Interviewer: How can a nanobody grip a site where greasy side chains lie among charged and polar ones, spread across helices and an exposed strand? The target is a bacterial RelE/ParE family toxin from a type II toxin-antitoxin system.

Target sequence: MLSETFEVQFTDEAIANYDRLDADMKRRVNTALNTLVNNPLFGPNITKLHGRYAGLYRYRVGRYRIIYRIDKQHRKCIIRGIRTRGKAYAP

Starting nanobody: QVQLQESGGGLVQAGGSLRLSCATSTHSRVPFMMAWFRQAPGKEREFVAVLNLLDGSTDYANSVKNRFTISRDNAKNTVYLQMNSLKPEDTAVYYCAASRRLSTNYPNEELYNWGQGTQVTVSS

Predicted complex (target, then binder):
């Protein structure tokens, strides 16, 4: 069972992004995070990024994007940022 | 960092009840999971209960199922462990633990930051 799920963890920047969200958006992001635990690779809100952002994924939550990378070998989902659409891919 | 303060431990007779509390610092470092572990003398620390603070779900070690309940008070940033029908085998130091990692591998101690522990002693 545990070999099928991912551990979700945050970079320091992603923690700051999360903490600035209002309560309603936090609740919606929390639902997304639980979804990512179970499957960060595929889903209706998940897009694999390409080109200069290759290796990253995004999960759409309203006007925000959760930007993350996946370490498949260690089954980790590393949240890089939670930002609005126009700012989502900043390093 | 999250700072954890346990309270509520003590001496209780078998069959009795006790409620442990764990207060967290709220300075923008709210955890995603909170758990209780315990360590009896001469034994390894073991998982007792977990609360997923994102969705409210809980899980328990088999040895405490239906006797112990983990819960939270949203207004006070406090997590509780209600322990009923206590047995001498429940005697241990109980540790509150918190994580900003979200995982289903709840017994993995590497996920957590730890409180200092509170002694629970159940006499026959």
């Amino acid at each position: 069972m545990l070999s099928e799920t991912f551990e979700v963890q945050f970079t320091d920047e992603a923690i700051a992004n999360y903490d600035r969200l209002d309560a309603d958006m936090k609740r919606r992001v929390n639902t997304a995070l639980n979804t990512l635990v179970n499957n960060p690779l595929f889903g209706p809100n998940i897009t694999k990024l390409h080109g200069r952002y290759a290796g990253l994924y995004r999960y759409r939550v309203g006007r925000y994007r959760i930007i993350y990378r996946i370490d498949k070998q260690h089954r980790k989902c590393i949240i890089r940022g939670i930002r609005t659409r126009g700012k989502a891919y900043a390093p | 960092q999250v700072q954890l303060q346990e309270s509520g431990g003590g001496l209780v007779q078998a069959g009795g009840s006790l409620r442990l509390s764990c207060a967290t610092s709220t300075h923008s470092r709210v955890p995603f999971m909170m758990a209780w572990f315990r360590q009896a003398p001469g034994k390894e620390r073991e998982f007792v209960a977990v609360l997923n603070l994102l969705d409210g779900s809980t899980d328990y070690a088999n040895s405490v199922k239906n006797r112990f309940t983990i819960s939270r008070d949203n207004a006070k940033n406090t997590v509780y462990l209600q322990m009923n029908s206590l047995k001498p085998e429940d005697t241990a130091v109980y540790y509150c633990a918190a994580s900003r990692r979200l995982s289903t591998n709840y017994p993995n101690e590497e996920l957590y930051n730890w409180g200092q522990g509170t002694q629970v002693t159940v006499s026959s």

Designer: It has to cover nonpolar surface while giving buried polar groups partners. Numbering runs sequentially along each chain, without an antibody scheme. The structures and binding outcomes here all come from a prediction model, not from measurement.

At the start, the binder's Phe32 in CDR1 meets target Phe10, and its Asn52 and Leu54 in CDR2 face the helix carrying target Asn30, Leu33 and Asn34. In CDR3, binder residues 101 to 104 follow the target from Thr5 to Gln9. This design is our first reference, the best so far, on which each variant is built.

Interviewer: What happens with L54N and L102N together?

Designer: The modelled interaction gets much weaker, with no reliable placement of the binder. In the reference both leucines touch target Leu33, and Leu102 also reaches Val37. Polar amides probably cover that greasy surface poorly, though either substitution could be responsible.

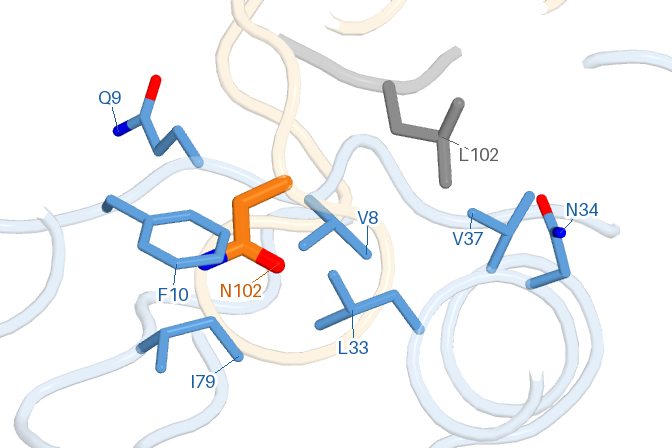
L102N near target Val8, Leu33 and Val37, with the variant laid onto the earlier pose, the old side chain gray, the new orange and target residues blue. The close-ups each come from a single predicted structure, whose polar contacts are dashed; the description keeps to bonds found in a majority of the models.

Interviewer: And S103D, in CDR3?

Designer: This variant is expected to be a far weaker binder, and its position is uncertain. Ser103 lies against target Glu7, so aspartate would plausibly bring two negative charges together.

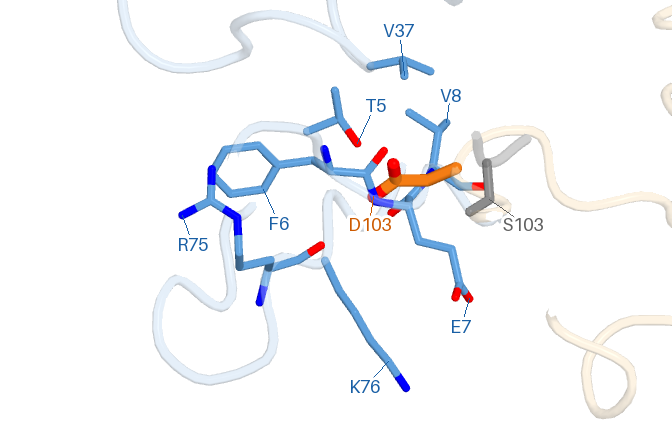
S103D near target Glu7 and Val8, with the variant laid onto the earlier pose.

Interviewer: What about L102F with L111F, both in CDR3?

Designer: The modelled interaction weakens sharply, and no dependable arrangement emerges. Leu102 pairs its backbone with target Val8 and rests against Leu33, Asn34 and Val37, while Leu111 only grazes Glu7. A ring at 102 may fit badly, but the pair leaves that unproven.

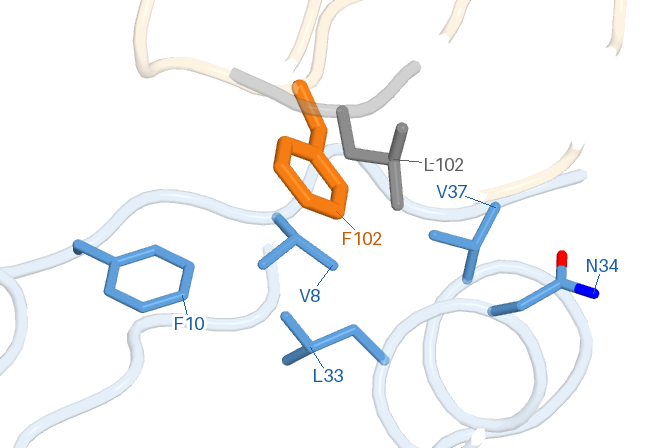
L102F with target Val8, Leu33, Asn34 and Val37.

Interviewer: How do S28V in CDR1 and N105F in CDR3 fare?

Designer: Expect a much weaker binder, with no trustworthy pose. Ser28 only brushes target Asp19 and Asn105 has no lasting partner, so the contacts don't explain this.

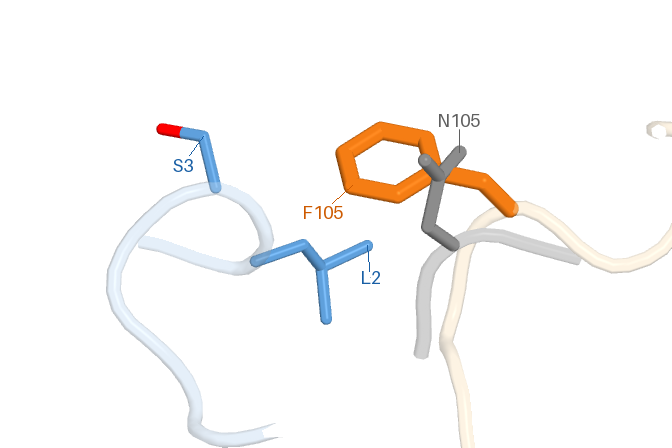
N105F with target Leu2 and Ser3.

Interviewer: What do V30S and T104K do?

Designer: The modelled interaction gets much stronger, and this becomes the reference. Binder position 30, in CDR1, stays without a regular partner. Thr104 hydrogen-bonds to target Thr5, whereas Lys104 lies across Thr5 and Val37, and the binder's Leu111 now settles against Glu7. Lysine's long hydrocarbon stem may help cover Val37, although neither substitution is tested alone.

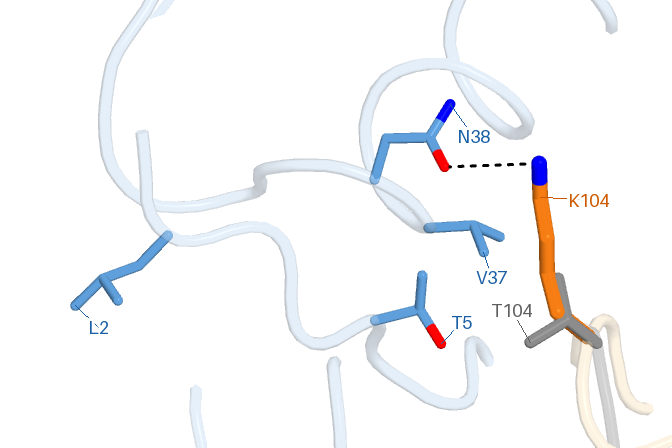
T104K with target Thr5, Val37 and Asn38.

Interviewer: With those carried forward, what about F32Y and S103R?

Designer: They give what is expected to be a far weaker binder, one the model cannot place reliably. Phe32 now touches target Phe10, Ile15 and Tyr18, where an added hydroxyl may be awkward. Arginine at 103 might seem to complement target Glu7, but its bulk could outweigh its charge.

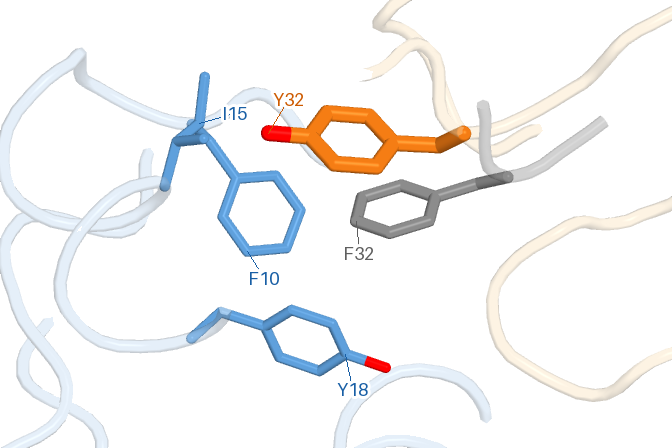
F32Y with target Phe10, Ile15 and Tyr18.

Interviewer: And N52H with D55H, in CDR2?

Designer: The modelled interaction becomes much weaker. Asn52 and Asp55 both hydrogen-bond to target Asn34, but His52 loses touch and His55 only skims Asn30 and Asn34. The binder's Leu54, Leu102 and Leu111 also lose contacts, suggesting that the rings disturb the wider fit.

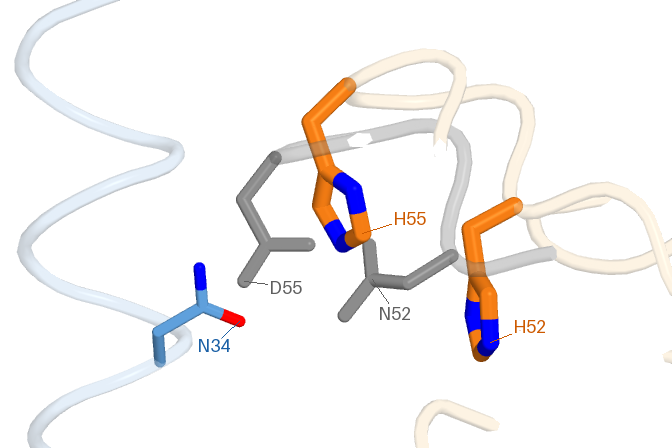
D55H and N52H with target Asn34.

Interviewer: How about F32L and L54V?

Designer: A much weaker binder is expected, and its pose is unresolved. Both substitutions keep nonpolar character but shrink the side chain, which may leave gaps by target Phe10 and Tyr18 or by Asn30 and Leu33.

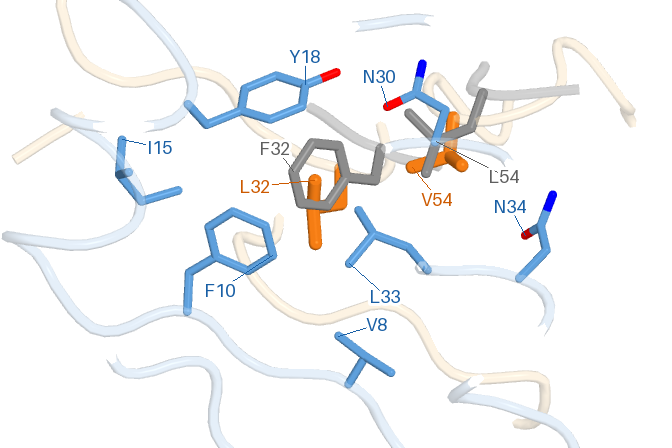
L54V and F32L with target Phe10, Tyr18, Asn30 and Leu33.

Interviewer: What comes of D55T with K104R?

Designer: The modelled interaction is far weaker. Arg104 keeps lysine's contacts with target Thr5 and Val37 and adds a hydrogen bond to Asn38. Thr55, however, loses aspartate's bond to target Asn34, while the binder's Leu54 slips off Leu33 and its Leu102 off Asn34. Those losses may outweigh the new bond.

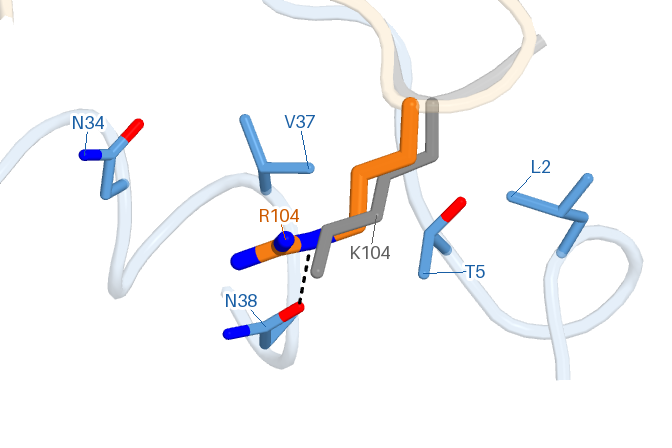
K104R with target Thr5, Val37 and Asn38.

Interviewer: And F32V alone?

Designer: On this reference it is expected to be a much weaker binder. Valine keeps target Phe10 but loses Ile15 and Tyr18. The binder's Leu54 moves from target Asn30 and Leu33 toward Phe10 and Tyr18, and its Asp55 lets go of Asn34. Binder Arg100 gains a hydrogen bond to the Phe10 backbone, apparently too little compensation.

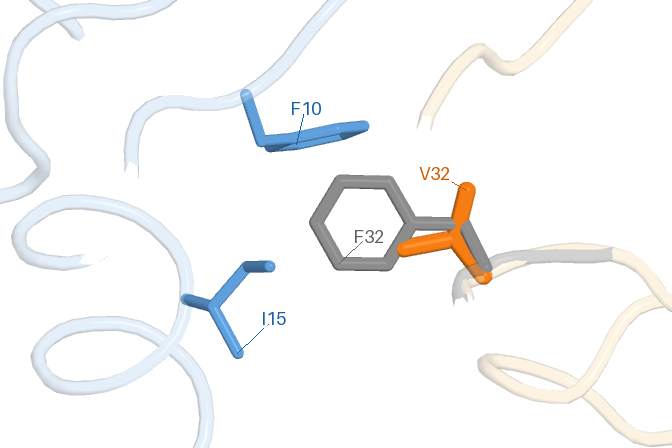
F32V with target Phe10 and Ile15, the old binder laid onto the new pose.

Interviewer: What about L102Y with S103T?

Designer: The modelled interaction gets far weaker, leaving the binding position in doubt. Tyrosine puts a ring where Leu102 meets target Leu33 and Val37, and threonine adds a branch beside target Glu7. Either could crowd the backbone pairing with Val8.

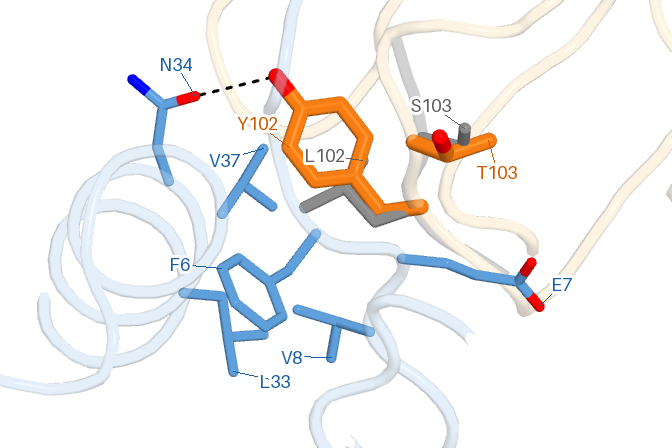
L102Y and S103T with target Glu7, Val8, Leu33 and Val37.

Interviewer: How does R101S with P107A turn out?

Designer: It is expected to be a stronger binder, and takes over as the reference. Arg101 forms a salt bridge with target Glu7 but sits near the positive Lys76. Serine hydrogen-bonds to Glu7, plausibly keeping the partner without the repulsion. The gain comes despite binder Leu54 losing target Leu33 and Leu102 losing Asn34. Position 107 stays clear of the target, though removing proline could alter CDR3's shape.

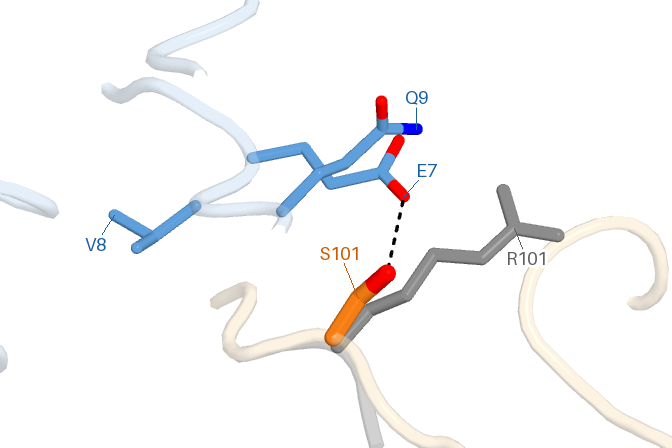
R101S with target Glu7, Val8 and Gln9.

Interviewer: What does F32V do on this reference?

Designer: The modelled interaction gets stronger, so Val32 is carried forward. Here Phe32 touches only target Phe10, while valine reaches Ile15 too. Binder Leu54 shifts from Asn30 to Phe10, Asp55 trades its Asn34 bond for contact with Asn30, and Arg29 leaves Ile15. Binder Arg100 also pairs backbone to backbone with Phe10.

The same substitution hurt before Ser101 and Ala107 were present. Perhaps the altered CDR3 lets the smaller residue settle in and the backbone pairing extend.

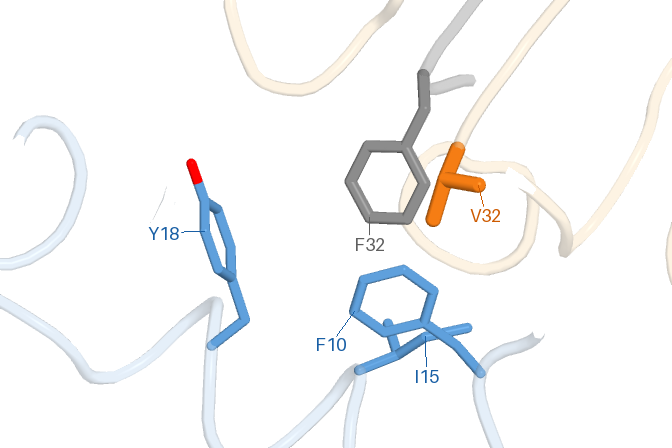
F32V with target Phe10, Ile15 and Tyr18.

Interviewer: And R100Y, in CDR3?

Designer: That is expected to be a weaker binder. Tyrosine preserves the backbone pairing with target Phe10, but loses arginine's side-chain hydrogen bond to that backbone and its salt bridge with Asp12. As the only substitution, it suggests that arginine's charged tip matters.

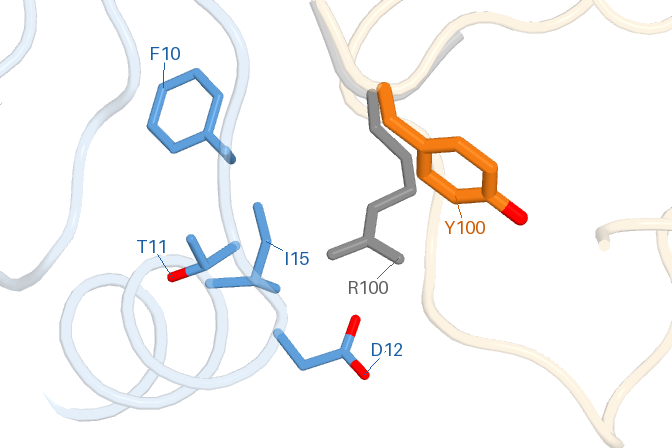
R100Y with target Phe10, Asp12 and Ile15.

Interviewer: What follows from S30P with V32F?

Designer: The modelled interaction weakens greatly. Pro30 loses serine's faint touch on target Ile15, and Phe32 meets only Phe10. The binder's earlier contacts return, including Asp55's bond to target Asn34, while Arg100's backbone pairing with Phe10 disappears. That fits a preference for valine in this background, though proline may also constrain CDR1.

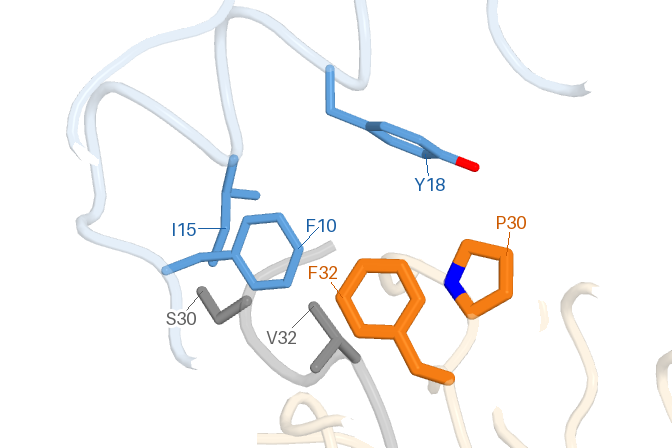
V32F and S30P with target Phe10, Ile15 and Tyr18.

Interviewer: How about D55S and S101R?

Designer: The result is expected to be a far weaker binder. Ser55 still touches target Asn30. Arg101 regains the salt bridge with Glu7, along with its closeness to Lys76. Repulsion is again a plausible cost, but the loss of Asp55 cannot be excluded.

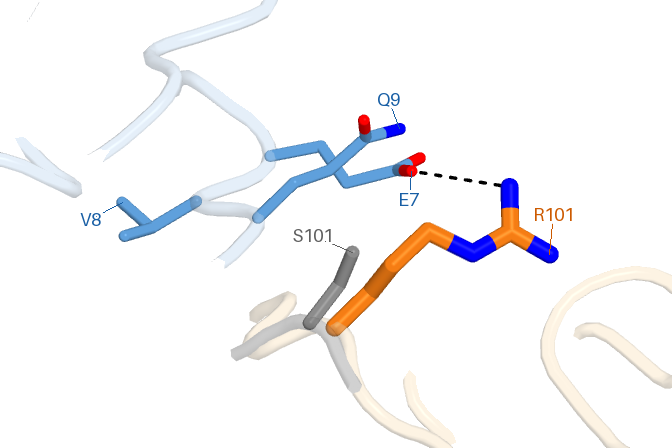
S101R with target Glu7, Val8 and Gln9.

Interviewer: And R29G with N105R?

Designer: The modelled interaction is essentially unchanged, so the reference stays. Arg29 has no lasting partner, whereas the Gly29 backbone hydrogen-bonds to target Asp12. Arg105 rests against target Leu2, replacing asparagine's glancing contacts with Met1, Ser3 and Thr5. These peripheral contacts may add little, or the substitutions may offset each other.

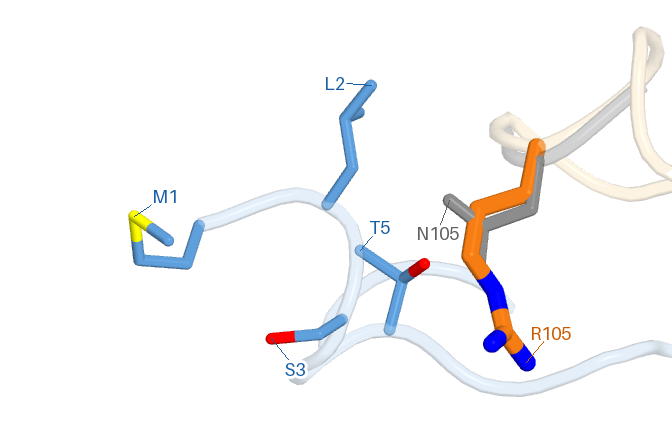
N105R with target Met1, Leu2, Ser3 and Thr5.

Interviewer: What does L102K do?

Designer: It makes the modelled interaction much weaker. Lysine keeps the backbone bond to target Val8 and the contact with Leu33, reaches Val37 and hydrogen-bonds to Asn34, but loses Phe10. The likely cost is placing a charge on a greasy patch that leucine fits well.

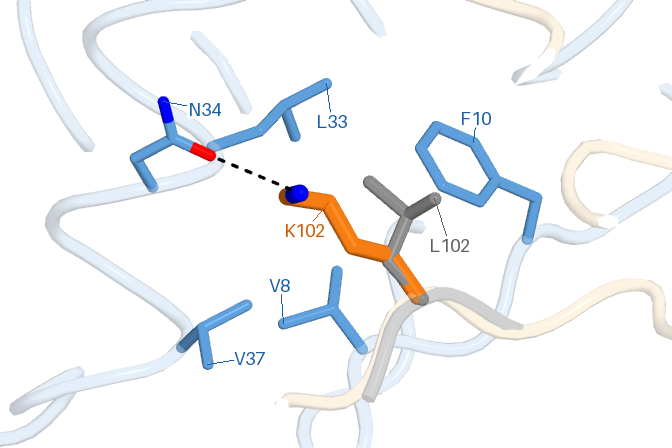
L102K with target Val8, Phe10, Leu33, Asn34 and Val37.

Interviewer: Which design comes out best overall?

Designer: The one carrying V30S, F32V, R101S, T104K and P107A. It is expected to be a much stronger binder than the start, and its interface is predicted with confidence.

Final nanobody: QVQLQESGGGLVQAGGSLRLSCATSTHSRSPVMMAWFRQAPGKEREFVAVLNLLDGSTDYANSVKNRFTISRDNAKNTVYLQMNSLKPEDTAVYYCAASRSLSKNYANEELYNWGQGTQVTVSS

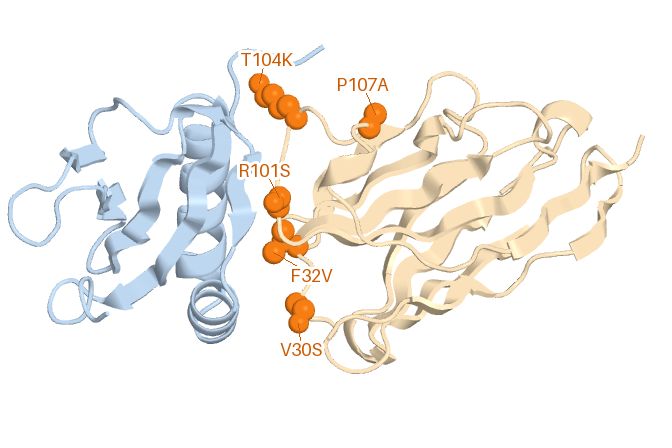
The whole final complex, with the target pale blue, the binder pale orange and side chains that differ from the start as orange spheres.

Interviewer: So what does this target want from a binder?

Designer: The predictions favor a CDR3 that pairs its backbone with the target's strand, through binder Arg100 at Phe10 and Leu102 at Val8. Position 100 benefits from a positive side chain reaching target Asp12, and 102 suits leucine against Phe10 and Leu33. Small polar serines at 101 and 103 accompany the best designs beside target Glu7, which Leu111 also touches. Lys104 covers target Val37 and hydrogen-bonds to Asn38.

From the other loops, binder Val32 and Leu54 gather around target Phe10, reaching Ile15 and Tyr18 respectively, while Asp55 lies against Asn30. Valine's advantage appears only once Ser101 and Ala107 are in place.

The clearest things to avoid are lysine at 102, aspartate at 103 and tyrosine at 100. Paired substitutions also caution against rings at 102, polar or shortened side chains at 54, replacing Asp55, and arginine at 101 near target Lys76. An added hydrogen bond or salt bridge is worth judging by its neighbors and by what it displaces.